# Shaping a minibinder against ribosomal protein uL24

The target was bacterial uL24, a protein of the large ribosomal subunit. Its binding site combined the N-terminal loop, a short helix and neighbouring strands, where arginines and lysines lay among hydrophobic side chains.

Target sequence: MFRIRKGDRVKILSGKDKGKIGKVLRVIVSKKRVVVEGANIVKKHMRKRSEAEPGGIREIPASVHISNVSLFCPNCNNQTKFITRILEDKSKIRVCKKCGKPI

The starting binder had 80 residues and three helices: DYFRLRRLVREVVRVFVEAGEAAEELNDEVNDALFDADELLEAYEDASDKMRKEIDEMIEKAFRRLQEVLRKIREAMARQ

Modelled complex:
């Protein structure tokens, strides 16, 4: 199971968006892909849903394969892996493996 | 326990893939439940015997959550 969750910050590792850092908007576990804000932007024709929502062309982020992203630690300013720690109140936190600060 | 949760994670993934578009609306709920369970399994594997005892309660909650999610996936498949 890959360790990227909705809301995580990730760095794009390849392609036209290499080096971009964005928030994960969606995880598609079945396809091993994620949708990252500001990455892999494509144009999509949207159908008219109502007079208030007329449709048209929108630019939306399409999914990218998880092999092309890495978790990003703002403290290390670099890609990283995380460790899950269980606290005494039984809550979970995720910390950067390199610096130990919360992600 | 740990082995039951690990088995259930695998089954939920398998059934969700099989469901395809029928259960697409459940994607965020399914992924959140799977991610939470996987974090607990990882923590359990690395934990001391003392900590494993404390994690077992969390594992039971995650197991029940995944059972509910699995039922929702199968319900969505049946509506096809």
């Amino acid at each position: 199971m890959f360790r990227i969750r909705k809301g995580d910050r990730v760095k794009i590792l390849s392609g036209k968006d290499k080096g971009k850092i964005g928030k994960v908007l969606r995880v598609i576990v079945s396809k091993k892909r994620v949708v990252v804000e500001g990455a892999n932007i494509v144009k999509k024709h949207m159908r008219k849903r109502s007079e208030a929502e007329p449709g048209g062309i929108r630019e939306i982020p399409a999914s990218v394969h998880i092999s092309n992203v890495s978790l990003f630690c703002p403290n290390c300013n670099n890609q990283t892996k995380f460790i899950t720690r269980i606290l005494e109140d039984k809550s979970k936190i995720r910390v950067c493996k390199k610096c130990g600060k919360p992600i | 326990d740990y082995f039951r949760l690990r088995r259930l994670v695998r089954e939920v993934v398998r059934v969700f893939v099989e469901a395809g578009e029928a259960a697409e609306e459940l994607n965020d709920e399914v992924n959140d439940a799977l991610f939470d369970a996987d974090e607990l399994l990882e923590a359990y594997e690395d934990a001391s015997d003392k900590m494993r005892k404390e994690i077992d309660e969390m594992i039971e909650k995650a197991f029940r959550r995944l059972q509910e999610v699995l039922r929702k996936i199968r319900e969505a498949m049946a509506r096809q």

Helix 2 ran across the site, with helix 1 beside target Ser30 and helix 3 beside target Ile86 and Lys90. Each design changed binder residues in the current lead, the best design up to that point, and was compared with it. None was made or assayed; all structures and outcomes were predictions.

## 1. Phe16→Ala

Phe16→Ala left the modelled interface about the same. The helix 1 phenylalanine had no stable target contact to lose, and alanine only grazed target Val29 and Ser30. The starting design remained the current lead.

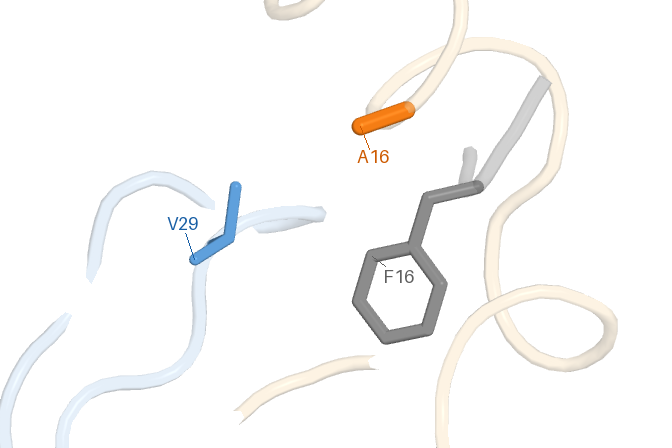
Phe16→Ala beside target Val29, with the old side chain gray, the new one orange and target residues blue. In every panel, a dashed line is a polar contact in that particular model; some don't hold up in repeat predictions, and the text doesn't count them.

## 2. Phe35→His and Met58→Ser

With Phe35→His and Met58→Ser, the modelled interface deteriorated, and no reliable pose emerged. Phe35 in helix 2 had rested against target Arg3, Ile4 and Arg5, and Met58 in helix 3 against target Ile86, Lys90 and Lys92. Both replacements were smaller and more polar, so lost packing was a plausible cause. Neither was kept.

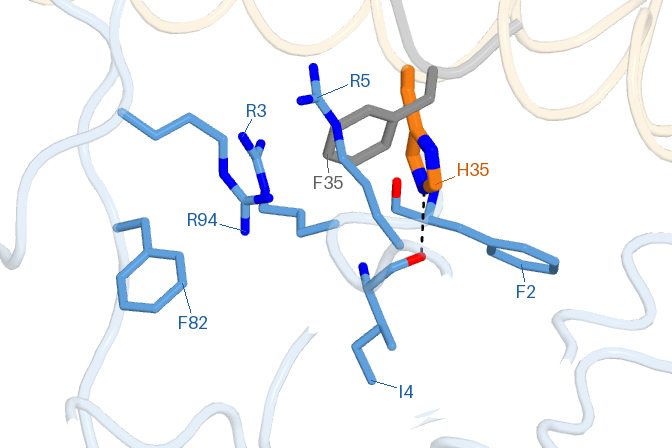
Phe35→His with target Arg3, Ile4, Arg5 and Arg94.

## 3. Glu39→Leu and Val69→Thr

Glu39→Leu and Val69→Thr improved the modelled interface, giving a new lead. In helix 2, Glu39 had formed salt bridges with target Arg5, Lys92 and Arg94. Leucine instead packed against target Phe82, Lys92 and Arg94, with a backbone hydrogen bond to target Thr84. Lysine and arginine have long hydrocarbon stems, which can make a basic patch hospitable to leucine. Position 69 in helix 3 had no lasting contact, so Leu39 was the likelier contributor, though it was not tested alone.

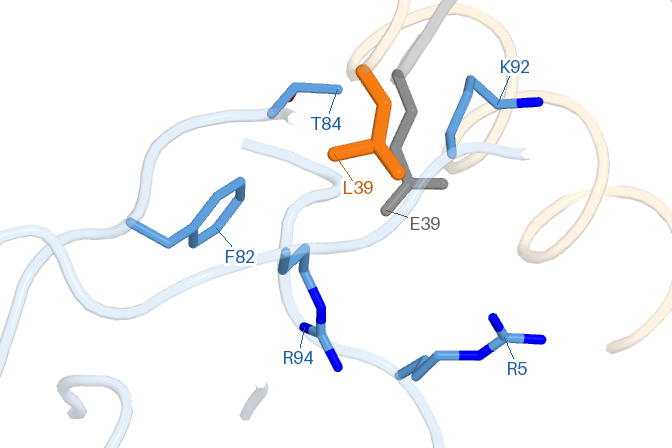
Glu39→Leu among target Arg5, Phe82, Thr84, Lys92 and Arg94.

## 4. Leu34→Gln, Phe35→Tyr, Asp36→Glu and Leu40→His

The modelled interface deteriorated sharply with Leu34→Gln, Phe35→Tyr, Asp36→Glu and Leu40→His, all in helix 2. Leu34 had packed against target Phe2, and Phe35 against target Arg3, Arg5 and Arg94, while Asp36 and Leu40 met target Lys92. Making both leucines polar may have been costly, but without a dependable pose the cause stayed uncertain. The design was dropped.

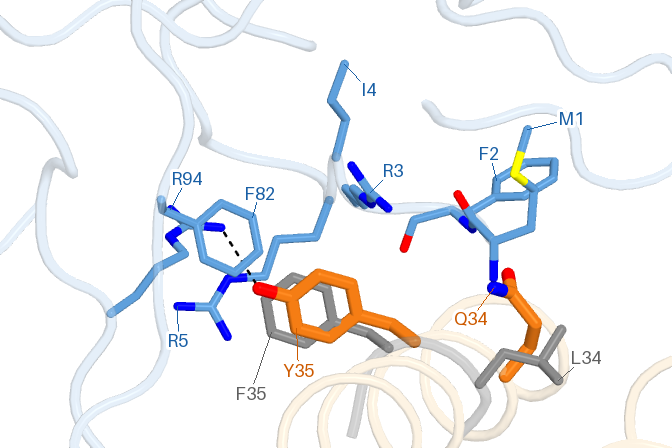
Phe35→Tyr and Leu34→Gln beside target Phe2, Arg3, Arg5 and Arg94.

## 5. Val13→Glu

Val13→Glu made little difference to the modelled interface and was not kept. Valine in helix 1 had packed against target Phe2, which glutamate scarcely reached, suggesting that this contact was dispensable.

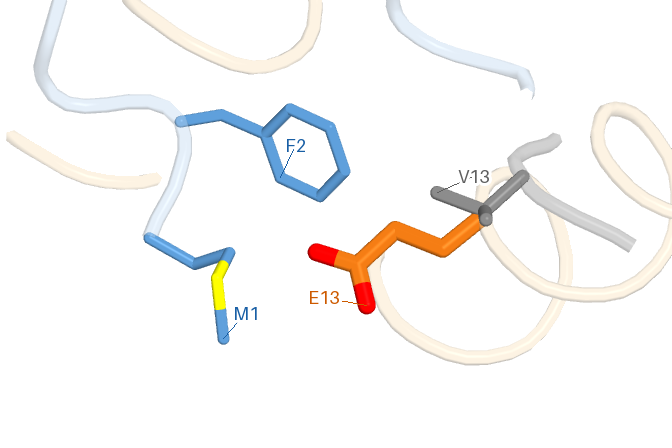
Val13→Glu near target Met1 and Phe2.

## 6. Phe16→Glu, Val17→Ile, Asn31→Gln and Glu57→Lys

After Phe16→Glu, Val17→Ile, Asn31→Gln and Glu57→Lys, the modelled interface was essentially unchanged. Position 16, by now packed against target Val29 and Ser30, stayed there, and position 17 still met target Ser30. Gln31 in helix 2 added a hydrogen bond to the backbone of target Ile4, while Lys57 in helix 3 forfeited a salt bridge to target Lys90. Gain and loss may have cancelled, and the current lead stood.

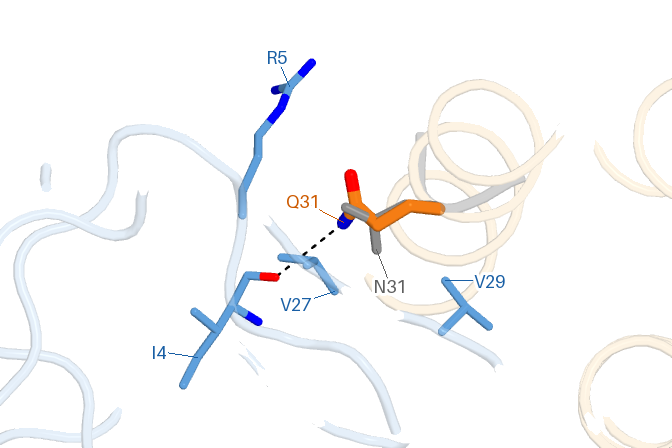
Asn31→Gln with target Ile4, Arg5, Val27 and Val29.

## 7. Asp36→Met and Asp38→Ala

Under Asp36→Met and Asp38→Ala, the modelled interface deteriorated. These helix 2 aspartates had paired with target Lys92 and Arg3, respectively, and neutral side chains could not replace those salt bridges. That loss may explain why no convincing pose was found. The pair was discarded.

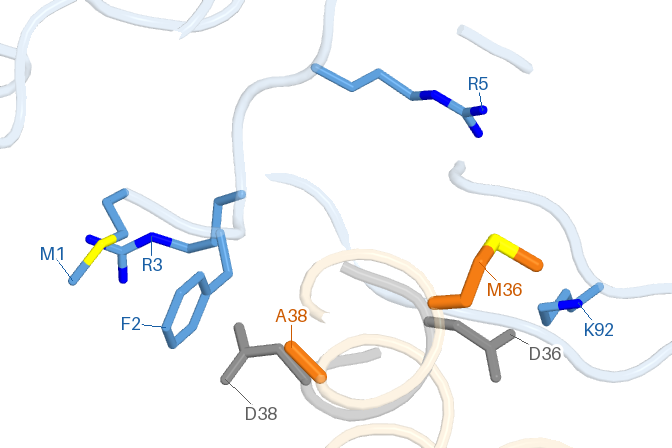
Asp38→Ala and Asp36→Met near target Arg3 and Lys92.

## 8. Asn31→Glu

Asn31→Glu alone improved the modelled interface and was carried forward. Like asparagine, glutamate packed against target Val27 and Val29, but it also formed a salt bridge with target Arg5 and a hydrogen bond to the backbone of target Lys6. Its reach and charge apparently suited the basic loop, even though binder Asp38 lost its salt bridge to target Arg3.

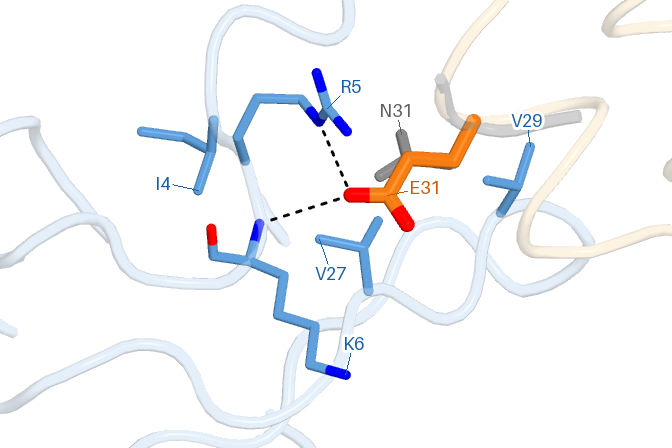
Asn31→Glu among target Arg5, Lys6, Val27 and Val29.

## 9. Glu42→Asp and Asp46→His

The modelled interface improved with Glu42→Asp and Asp46→His, and this design became the current lead. Toward the end of helix 2, the shorter Asp42 preserved hydrogen bonds to the backbone and side chain of target Thr84 and added a salt bridge to target Arg3. It no longer packed against target Ile83, but His46 did, from a position previously without stable contact. Either change could have supplied the gain.

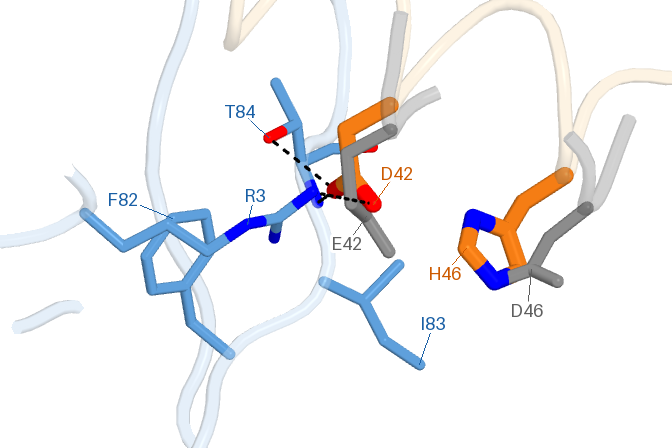
Glu42→Asp and Asp46→His beside target Arg3, Ile83 and Thr84.

## 10. Phe35→Tyr

With Phe35→Tyr by itself, the modelled interface held level. The ring still lay against target Arg5 and Arg94, and tyrosine added a hydrogen bond to the latter without evident benefit. This tolerance suggested that design 4 had suffered from its other changes or their combination. Phenylalanine stayed.

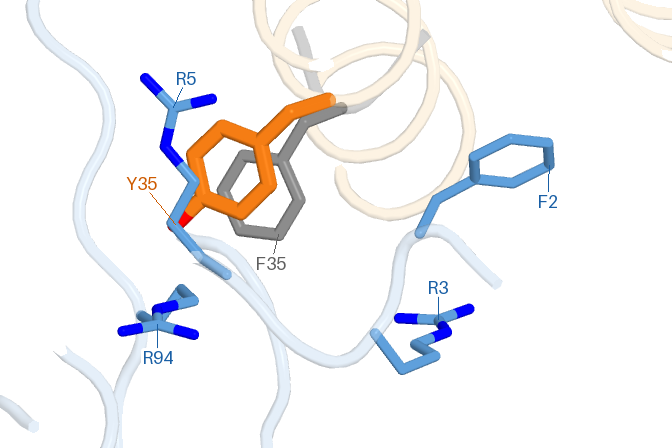
Phe35→Tyr with target Arg3, Arg5 and Arg94.

## 11. Arg10→Glu, Glu25→Arg, Asp38→Glu and Lys72→Arg

Together, Arg10→Glu, Glu25→Arg, Asp38→Glu and Lys72→Arg improved the modelled interface, and all were kept. Glu38 retained a hydrogen bond to the backbone of target Met1 but lost the salt bridge to target Arg3 that Asp38 had regained. Glu10 in helix 1 merely brushed target Met1, and positions 25 and 72 made no lasting contact. The contacts did not explain the gain.

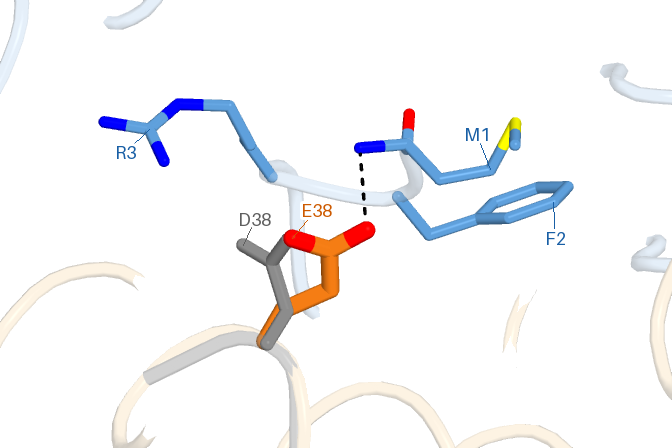
Asp38→Glu beside target Met1, Phe2 and Arg3.

## 12. Val17→Phe

Val17→Phe caused the modelled interface to deteriorate, so valine stayed. Valine in helix 1 had packed against target Ser30, which the larger ring hardly touched. Since isoleucine had preserved that contact in design 6, a compact, branched side chain seemed to fit better.

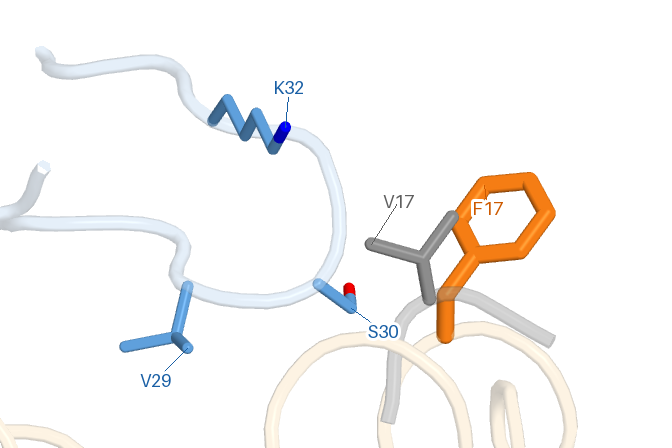
Val17→Phe near target Val29, Ser30 and Lys32.

## 13. Phe16→Ala

When Phe16→Ala was applied to the current lead, the modelled interface improved, and the change was adopted. Alanine gave up most of the ring's contact with target Val29 and Ser30. Nearby, however, binder Val17 reached target Lys32, binder Val30 packed against target Val29, and binder Glu24 switched its salt bridge from target Arg26 to Lys31. Removing bulk may have let these neighbours settle. The same change had been neutral in design 1, so its value evidently depended on the surrounding sequence.

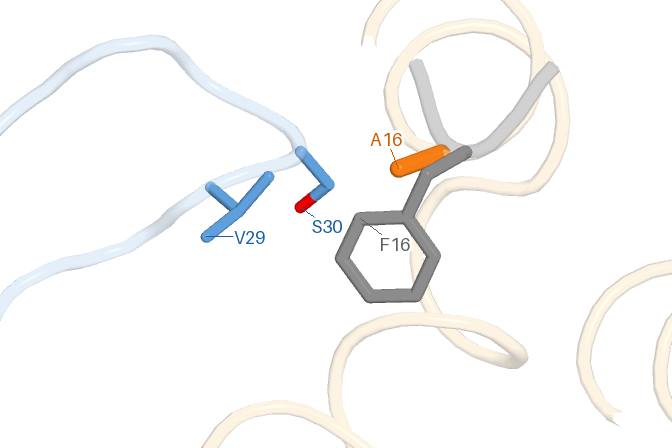
Phe16→Ala beside target Val29 and Ser30.

## 14. Ala23→Val, Asp36→Asn, Asp42→Ser and Glu57→Arg

The modelled interface was much the same after Ala23→Val, Asp36→Asn, Asp42→Ser and Glu57→Arg. Asn36 lost the salt bridge to target Lys92. Ser42 lost that to target Arg3 but kept the hydrogen bonds to target Thr84, and binder Glu45 took over the pairing with Arg3, perhaps compensating. Positions 23 and 57 had little contact before or after. The current lead was retained.

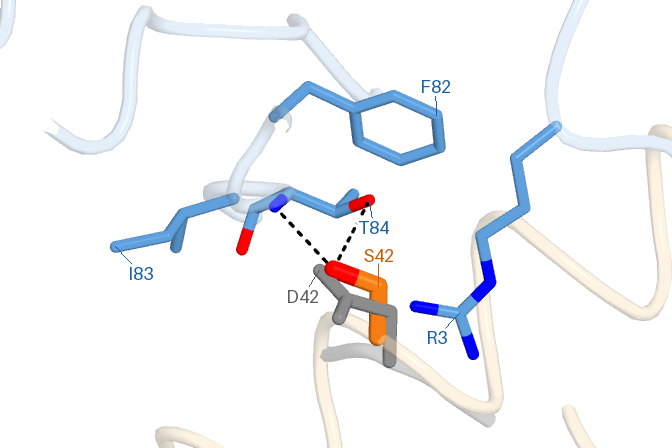
Asp42→Ser with target Arg3, Phe82 and Thr84.

## 15. Phe35→Asn and Glu38→Leu

Phe35→Asn and Glu38→Leu made the modelled interface deteriorate severely. Phe35 had spanned target Arg3, Ile4, Arg5 and Arg94, whereas asparagine reached only Arg5. Leu38 packed against target Met1 and Phe2 but sacrificed the backbone hydrogen bond to Met1 and a restored salt bridge to target Arg3. Both changes plausibly loosened the hold on the N-terminal loop, and neither was kept.

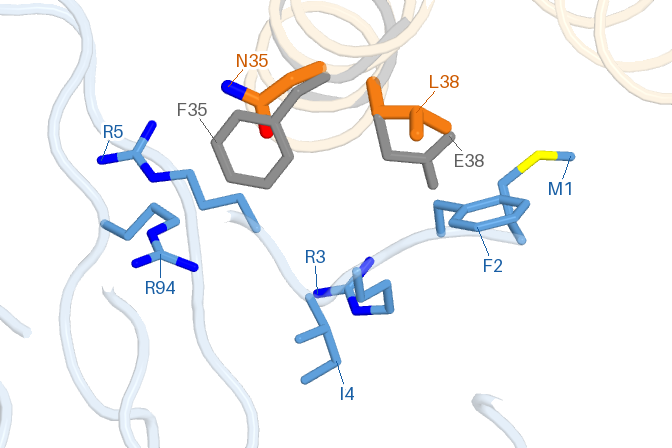
Phe35→Asn and Glu38→Leu against target Met1, Phe2, Arg3, Arg5 and Arg94.

## 16. Glu57→Arg

Glu57→Arg had no appreciable effect on the modelled interface and was not adopted. Glutamate in helix 3 had by then only skimmed target Lys90, and arginine made no stable contact, so even a charge reversal had little to disturb.

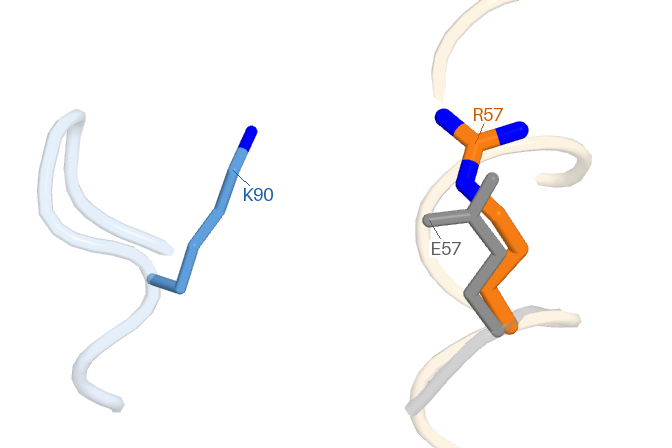
Glu57→Arg near target Lys90.

## 17. Val17→His, Glu38→Phe, His46→Lys and Met58→Asp

With Val17→His, Glu38→Phe, His46→Lys and Met58→Asp, the modelled interface deteriorated greatly, and the current lead stood. His17 traded packing against target Ser30 and Lys32 for a hydrogen bond to the Ser30 backbone. Phe38 lay against target Met1 and Arg3 without glutamate's polar bonds. Lys46 all but lost target Ile83, and Asp58 left target Ile86 and only grazed target Lys90. No single loss could be assigned the blame.

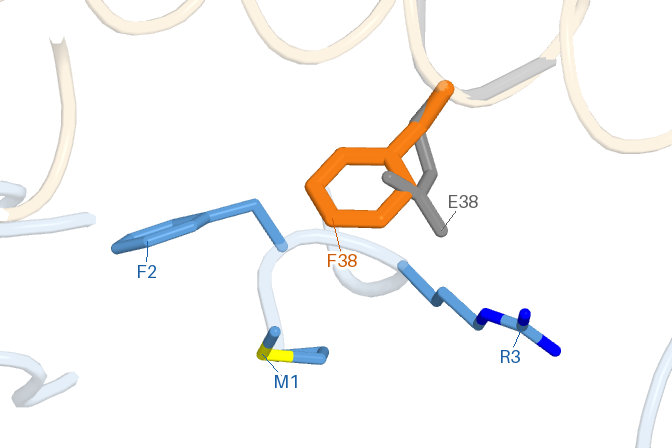
Glu38→Phe beside target Met1, Phe2 and Arg3.

## The resulting binder

Design 13 was the best overall, with a confidently predicted interface far better than the starting one. It carried Arg10→Glu, Phe16→Ala, Glu25→Arg, Asn31→Glu, Asp38→Glu, Glu39→Leu, Glu42→Asp, Asp46→His, Val69→Thr and Lys72→Arg.

Final sequence: DYFRLRRLVEEVVRVAVEAGEAAERLNDEVEDALFDAELLLDAYEHASDKMRKEIDEMIEKAFRRLQETLRRIREAMARQ

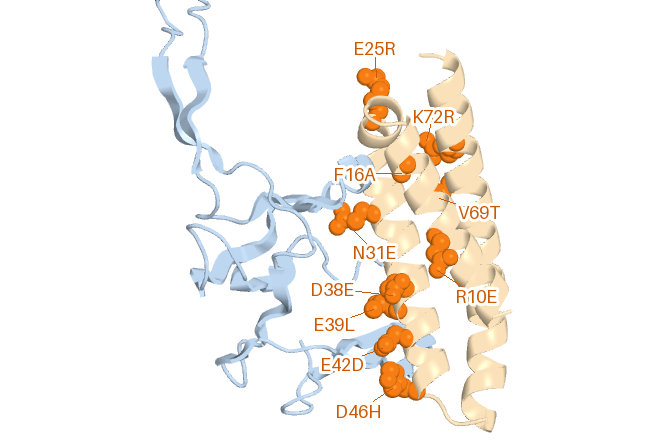
The final complex, with the target pale blue, the binder pale orange and side chains that differ from the start as orange spheres.

## What the target wanted from a binder

The predictions favored an interface carried by helix 2, with a hydrophobic centre flanked by acids. The centre comprised an aromatic ring at binder position 35, phenylalanine or tyrosine, against target Arg5 and Arg94, and Leu39 against target Phe82, Lys92 and Arg94. Around it, they favored Glu31 by the target Lys6 backbone, an acid at 38 by target Met1 and Arg3, and a short hydrogen-bonding side chain at 42 by target Thr84. His46 and Met58 covered target Ile83 and Ile86, while a compact, branched residue at 17 and alanine at 16 suited the region around target Ser30.

The predictions disfavored phenylalanine at 17. They also disfavored designs with smaller polar residues at 35 or 58, nonpolar residues at 38, or polar residues at both 34 and 40, although those changes were only tried in combinations. Charge at 57 mattered little, and even on this basic surface they favored packing at position 39 over the original salt bridges, in the one paired change that tested it.